The surface covered by this nanobody is a helical face of Cmr5, a CRISPR type III-B/RAMP module-associated protein from Aquificae. Most of it lies along a helix near the C-terminus, where aromatic, aliphatic and basic side chains sit side by side, and earlier parts of the chain supply the rest. All structures and binding effects described here are computed estimates and would have to be confirmed by experiment.

Target sequence: MNSQKLDNIEALTSKIAFEIVSKIQESKDKTKLKNLIDKSLGILSNNGIYAYYVFIISQKEEAIQIFLDELEEIFNIAKPNDKEYSHQNREEYFQLLSENLHKLLFIKQLLEKTLIYARYHAKALGD

Starting binder sequence: DVQLVESGGGLVQPGGSLRLSCAASGFTISSYPTGWFRQAPGKEREFIGAIEPGPGFKFYAISEKGRFTISRDNSKNTLYLQMNSLRPEDTAVYYCAKLNIDDGGGDDDKNYWGQGTLVTVSS

Structure prediction before any mutation:
């Protein structure tokens, strides 16, 4: 993993959080998607990243794009068994990630930070 | 009834410091995420920072890193914002908020806002 990316990690999580909120603000389902930030963060924190994945893929396509695909750059910091995250291999990526405790905990931390920033940005713009 | 009342705003010169207070009632401040936000004229309200319940982990907007500090006094049920090295672009109405958590538990999902306190940074 490139140490320059680690040194800039707070900037990356903040950038992606801003992009997530921007897509939510443009949606017809803005209120539901804002609430999903809190729900998915709770699931992530209490039940882990695989539970987060399972929860998000049960949602409509727009939510899947926002809460998984917008995070591709973060997921690809840790490539379990050299497998990149993509739309075509989501299940394989998260299964492999769940088998690598070090990478799992690292990605979980980055995802939590990203979702916390997204939560606060969304709340600033109004309920 | 949940109520938040901000105070401590006023006129301050560039480079100065100011401490804002937020007196909370109707809830225990250490049991909910609470935070500070601001809105400059003609702009969207923006996040400054928040303090989480329990041990009180803090989150700050990157743009405010190092200049602003959030704290709370649980015995007074009061949230504070210490602002240092103030600049004219910090001129805004400052709001504190009780933030909802929707973690699937079905608790209150409504945010509560104070009325705001005006901070003007000018020569």
């Amino acid at each position: 993993m490139n140490s320059q990316k680690l040194d800039n990690i707070e900037a990356l999580t903040s950038k992606i959080a801003f992009e997530i909120v921007s897509k939510i603000q443009e949606s017809k389902d803005k209120t539901k998607l804002k609430n999903l930030i809190d729900k998915s963060l709770g699931i992530l924190s209490n039940n882990g990243i695989y539970a987060y994945y399972v929860f998000i893929i049960s949602q409509k396509e727009e939510a899947i794009q926002i809460f998984l695909d917008e995070l591709e750059e973060i997921f690809n910091i840790a490539k379990p068994n050299d497998k990149e995250y993509s739309h075509q291999n989501r299940e394989e990526y998260f299964q492999l990630l769940s088998e690598n405790l070090h990478k799992l905990l690292f990605i979980k931390q980055l995802l939590e930070k990203t979702l916390i920033y997204a939560r606060y940005h969304a709340k600033a713009l109004g309920d | 009834d949940v109520q938040l009342v901000e105070s401590g705003g006023g006129l301050v010169q560039p480079g100065g410091s100011l401490r804002l207070s937020c007196a909370a009632s109707g809830f225990t401040i250490s049991s909910y995420p609470t935070g500070w936000f601001r809105q400059a004229p003609g702009k969207e309200r923006e996040f400054i920072g928040a303090i989480e319940p329990g041990p009180g982990f803090k989150f700050y907007a990157i743009s405010e890193k190092g200049r602003f500090t959030i704290s709370r006094d649980n015995s007074k049920n009061t949230l504070y914002l210490q602002m240092n090295s103030l600049r004219p672009e910090d001129t805004a109405v400052y709001y504190c908020a009780k933030l909802n958590i929707d973690d699937g538990g079905g608790d209150d999902d409504k945010n509560y806002w104070g009325q705001g306190t005006l901070v003007t940074v000018s020569s």

In the starting model, the binder uses its framework as well as its CDR2 and CDR3 loops. Framework residues Phe37, Glu44, Phe47, Ile62 and Trp113 rest against target Ala124, Leu125, Tyr120, Glu10 and Lys123, respectively, and binder Arg45 hydrogen-bonds to the backbone of target Ala124. The loops contribute Ala50, Phe59, Leu99, Asn100 and Asp102. Each step makes one binder mutation in the baseline, meaning the best design up to that point.

## Step 1: Phe59Pro

When Phe59Pro is introduced into the starting design, predicted binding declines sharply. In CDR2, Phe59 lies against target Ile116, Tyr117 and Tyr120, whereas the proline variant cannot be placed on the target with confidence. Proline removes the aromatic ring and also restricts the backbone, and either change could be responsible. The starting design remains the baseline.

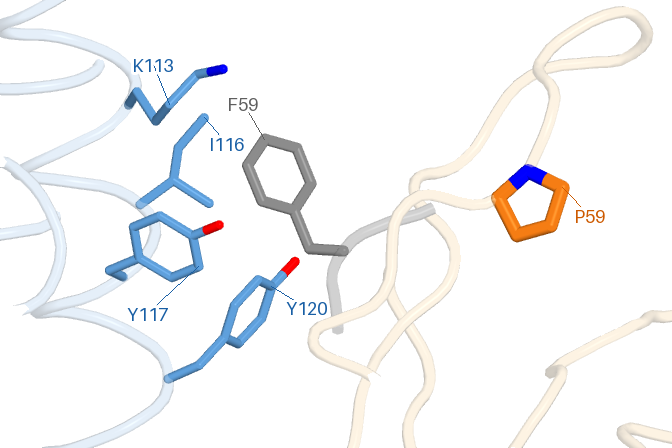
Phe59Pro laid onto the earlier design's pose, with the old side chain in gray, the new one in orange, and target Lys113, Ile116, Tyr117 and Tyr120 in blue. Dashes in these pictures mark polar contacts in a single prediction; some don't hold up in repeat predictions, and the text doesn't count them.

## Step 2: Phe59Ser

With Phe59Ser, the binder is predicted to underperform the baseline by a wide margin. Again no reliable bound arrangement emerges. Serine lacks the backbone constraints of proline, which suggests that replacing a large nonpolar ring with a small polar group is damaging enough beside the target's isoleucine and tyrosines. Phe59 is retained.

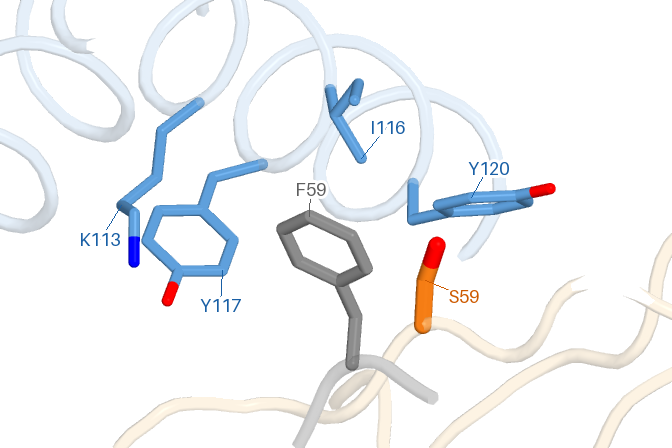
Phe59Ser with target Lys113, Ile116, Tyr117 and Tyr120.

## Step 3: Phe59Tyr

According to the model, Phe59Tyr likely has no appreciable effect on binding. Tyrosine covers target Ile116, Tyr117 and Tyr120 as phenylalanine does. Binder Phe47 additionally reaches target Tyr117, and binder Ile62 reaches target Ala11, without a net benefit. The shared ring appears to do the work, with the hydroxyl simply tolerated. The baseline keeps phenylalanine.

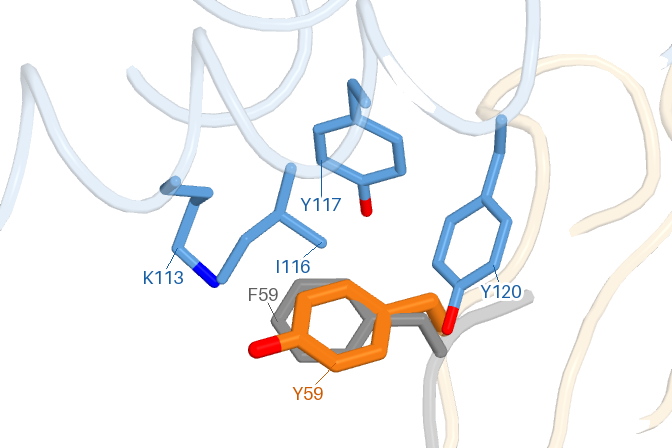
Phe59Tyr with target Lys113, Ile116, Tyr117 and Tyr120.

## Step 4: Gly104Ser

When Gly104Ser is introduced into CDR3, predicted binding improves. Glycine and serine alike only graze target Lys39, so direct contact does not explain the gain. Nearby, the backbone of binder Gly106 forms a new hydrogen bond with target Asn35. Serine allows fewer backbone conformations than glycine and may favor a useful loop shape, although this is an inference. Ser104 becomes part of the baseline.

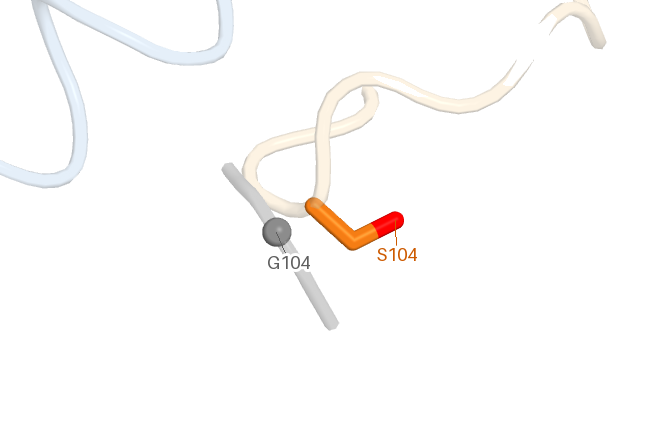
Gly104Ser, with no target residue close enough to be drawn.

## Step 5: Asn111Arg

Carrying Asn111Arg, the binder falls far short of the baseline in predicted binding. Asn111, in CDR3, makes only marginal contact with target Lys123, and the arginine variant yields no dependable model of the complex. A long, positively charged side chain next to that lysine could cause repulsion, crowding or both. The mutation is not carried forward.

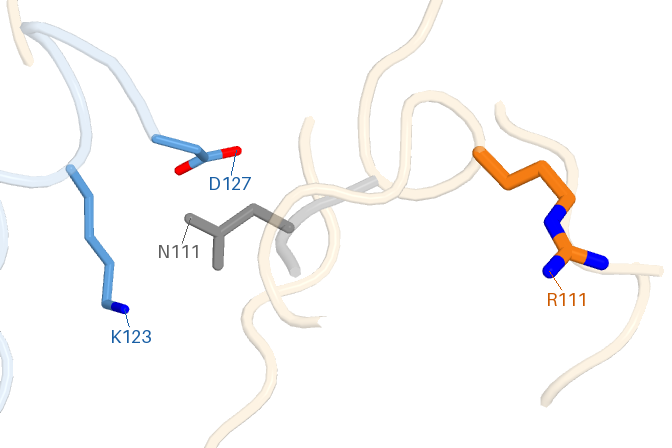
Asn111Arg laid onto the earlier design's pose, with target Lys123 and Asp127.

## Step 6: Ile101Val

The model indicates that Ile101Val likely diminishes binding. Both side chains at this CDR3 position lean on target Arg119, and the variant even gains a hydrogen bond between binder Glu52 and target Tyr120, so the contacts alone do not account for the decline. Valine is one carbon smaller and may cover the aliphatic part of the arginine less fully. Ile101 stays.

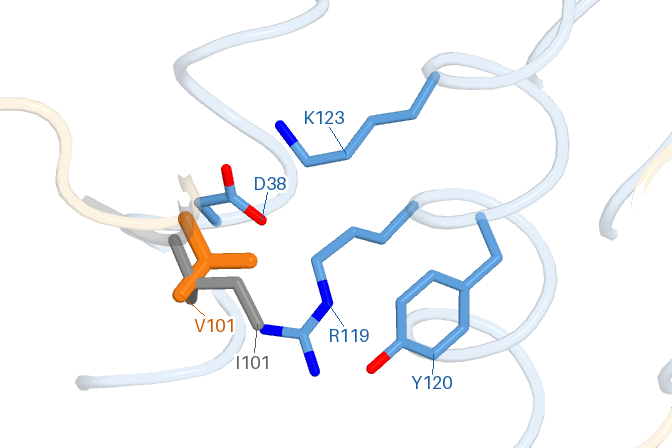
Ile101Val with target Asp38, Arg119, Tyr120 and Lys123.

## Step 7: Phe59Met

When Phe59Met is made in the baseline, computed binding declines. Phe59 in this baseline touches target Lys113 as well as Ile116, Tyr117 and Tyr120, and methionine reaches the same residues. The hydrogen bond from binder Gly106 to target Asn35 is lost, which may contribute. A flexible thioether chain probably also fits against the tyrosines less well than a flat, rigid ring, since touching the same partners need not mean touching them equally well. Phe59 is kept.

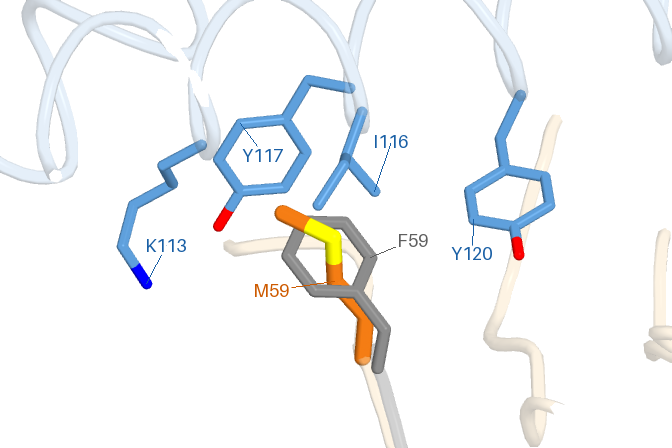
Phe59Met with target Lys113, Ile116, Tyr117 and Tyr120.

## Step 8: Asn111Asp

With Asn111Asp, the binder is predicted to outperform the baseline. Where asparagine only brushes target Lys123, aspartate settles against it and forms a salt bridge. The two side chains are nearly the same size, so the negative charge is the likely source of the gain, consistent with the poor result for arginine. The improvement comes despite loss of the bond between binder Gly106 and target Asn35, which therefore seems dispensable. Asp111 joins Ser104 in the baseline.

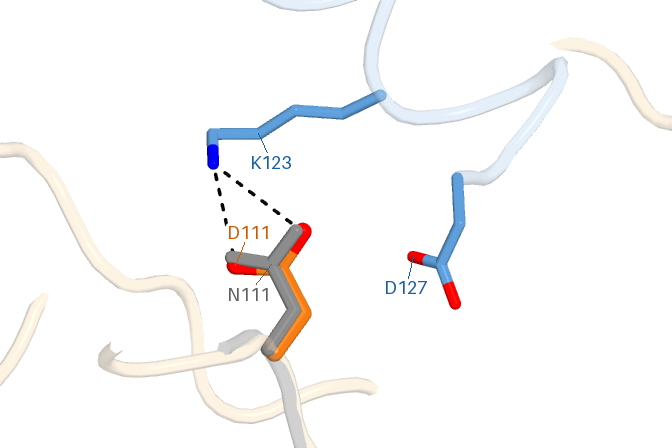
Asn111Asp with target Lys123 and Asp127.

## Step 9: Pro33Thr

By the model's estimate, Pro33Thr likely enhances binding. Pro33, in CDR1, has no consistent contact with the target, whereas threonine rests against target Tyr120. This brings another loop to a ring already bordered by binder Phe47, Ala50, Phe59 and Leu99. The added packing plausibly explains the gain, although releasing the backbone from proline may also help. Thr33 is carried forward with Ser104 and Asp111.

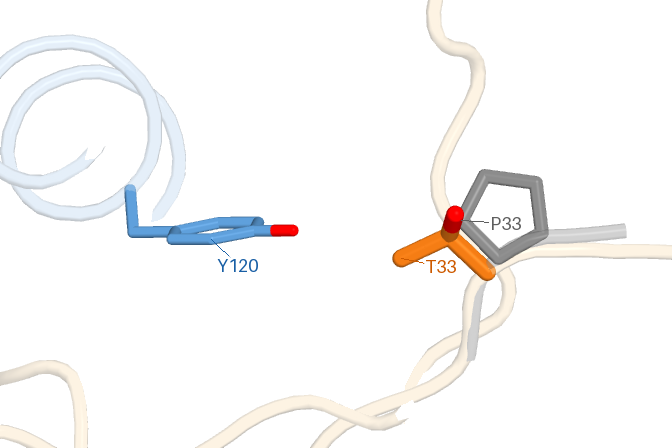
Pro33Thr with target Tyr120.

## Step 10: Leu99His

When Leu99His is introduced, predicted binding drops steeply. Leu99, at the start of CDR3, sits against target Tyr120 and Lys123, and with histidine there the model finds no convincing placement of the binder. Leucine suits the tyrosine ring and the hydrocarbon stem of the lysine, while a more polar, planar imidazole probably matches them poorly. The baseline is unchanged.

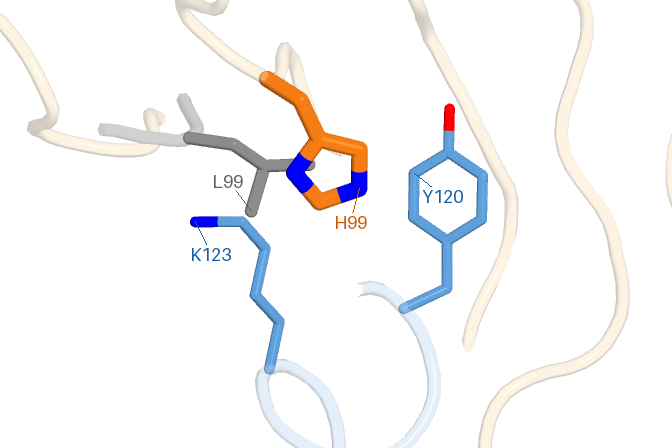
Leu99His with target Tyr120 and Lys123.

## Step 11: Leu99Asp

The Leu99Asp variant greatly underperforms the baseline in the prediction. The leucine's packing against target Tyr120 and Lys123 gives way to a complex too uncertain to interpret. Although aspartate pairs well with Lys123 from binder position 111, here it would remove nonpolar surface and probably put a charge where water has limited access. A nearby lysine is evidently not enough to make an acid favorable, and Leu99 is retained.

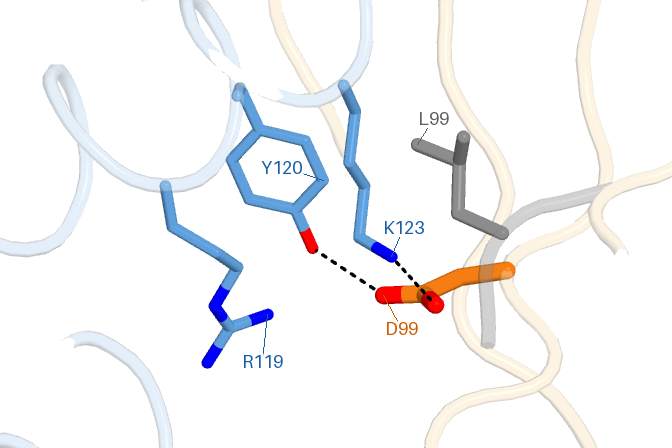
Leu99Asp with target Arg119, Tyr120 and Lys123.

## Step 12: Asp103Gly

The model suggests that Asp103Gly likely leaves binding about where it is. Asp103, in CDR3, skims target Asp38, Lys39 and Gly42, and glycine makes no persistent contact at all. These glancing interactions appear to contribute little overall. The baseline keeps Asp103.

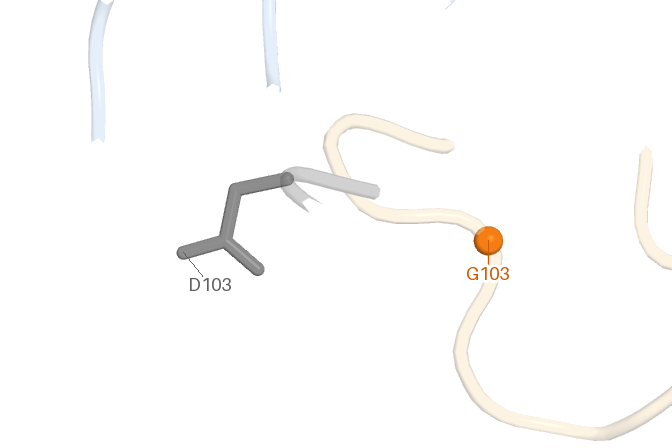
Asp103Gly, with the old binder laid onto the new pose and no target residue close enough to be drawn.

## Step 13: Asp103Ser

When Asp103Ser is introduced, predicted binding holds steady. Serine keeps the same faint contact with target Asp38, Lys39 and Gly42. Taken with the glycine result, this implies that the negative charge offers no net advantage here, perhaps because it lies only loosely beside both an acidic and a basic residue. The mutation is not adopted.

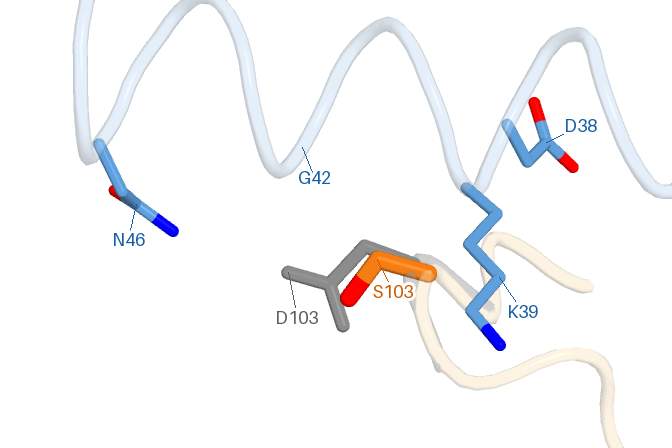
Asp103Ser with target Asp38, Lys39, Gly42 and Asn46.

## Step 14: Ala50Trp

With Ala50Trp, the binder is expected to bind far less well than the baseline. The methyl group of Ala50, in CDR2, lies directly against target Tyr120, and the tryptophan variant has no well-defined position on the target. The small alanine probably leaves room for the tyrosine ring, and a bulky indole would compete for that space. Ala50 stays.

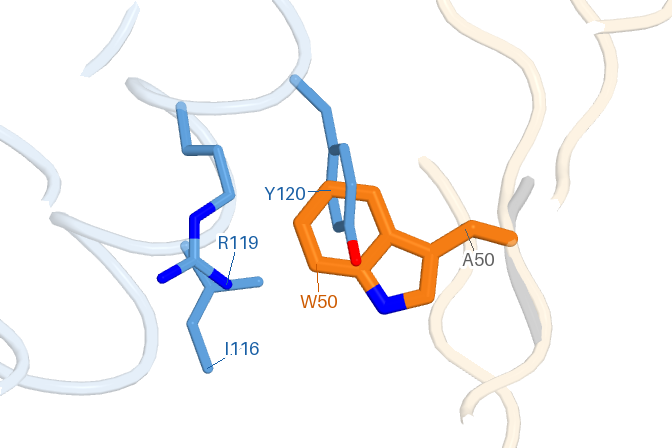
Ala50Trp laid onto the earlier design's pose, with target Ile116, Arg119 and Tyr120.

## Step 15: Phe59Ala

According to the model, Phe59Ala likely weakens binding. Alanine still touches target Tyr120 but no longer reaches Lys113, Ile116 or Tyr117, supporting the view that a ring is needed to span this stretch of helix well. The penalty is milder than for serine or proline, but those mutations are measured against a different baseline, so the difference cannot be assigned to the side chain alone. Phe59 is retained.

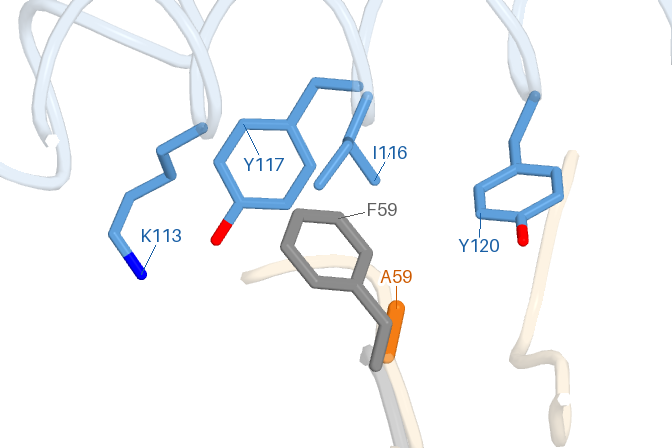
Phe59Ala with target Lys113, Ile116, Tyr117 and Tyr120.

## Step 16: Asp111Trp

When Asp111Trp is introduced, predicted binding declines severely. The mutation removes the carboxylate that pairs with target Lys123, and no trustworthy bound structure results. Loss of charge may not be the whole explanation, because neutral asparagine supports a complex in earlier designs. As with arginine, bulk is a likely additional problem. The baseline keeps Asp111.

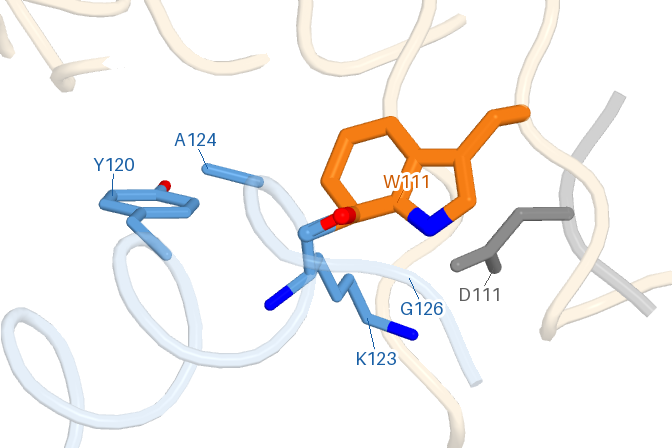
Asp111Trp with target Tyr120, Lys123, Ala124 and Gly126.

## The resulting design and the target's preferences

The best design of the series is the baseline set in step 9, which carries Pro33Thr, Gly104Ser and Asn111Asp. It is predicted to bind far better than the starting design, and its interface is modelled with moderate confidence.

Final binder sequence: DVQLVESGGGLVQPGGSLRLSCAASGFTISSYTTGWFRQAPGKEREFIGAIEPGPGFKFYAISEKGRFTISRDNSKNTLYLQMNSLRPEDTAVYYCAKLNIDDSGGDDDKDYWGQGTLVTVSS

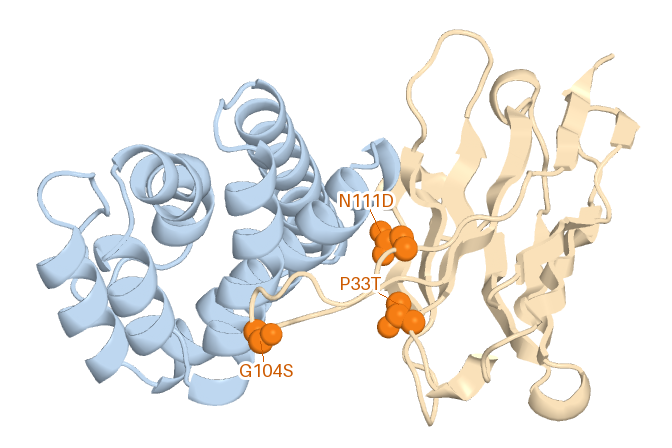
The whole final complex, with the target in pale blue, the binder in pale orange and the side chains that differ from the start as orange spheres.

The predictions favor a binder organized around target Tyr120 and Lys123. Binder Thr33, Phe47, Ala50, Phe59 and Leu99 gather around the tyrosine, and their needs differ. Position 59 does best with an aromatic ring, phenylalanine or tyrosine, that extends to target Ile116 and Tyr117. Position 50 favors a small side chain, position 99 a nonpolar one such as leucine, and position 33 threonine over proline. Target Lys123 is best met by a compact acid at binder position 111, alongside a backbone hydrogen bond from Asn100 and packing from Phe37, Leu99 and Trp113.

Elsewhere in CDR3, isoleucine is preferred to valine at position 101, against target Arg119, and serine is preferred to glycine at position 104, possibly through loop shape. Position 103 accepts aspartate, glycine or serine about equally. Framework contacts, including a salt bridge from binder Lys65 to target Glu10, complete the modelled interface, but their importance is untested. The changes that the predictions disfavor most strongly are proline or serine at binder position 59, tryptophan at 50, histidine or aspartate at 99, and arginine or tryptophan at 111.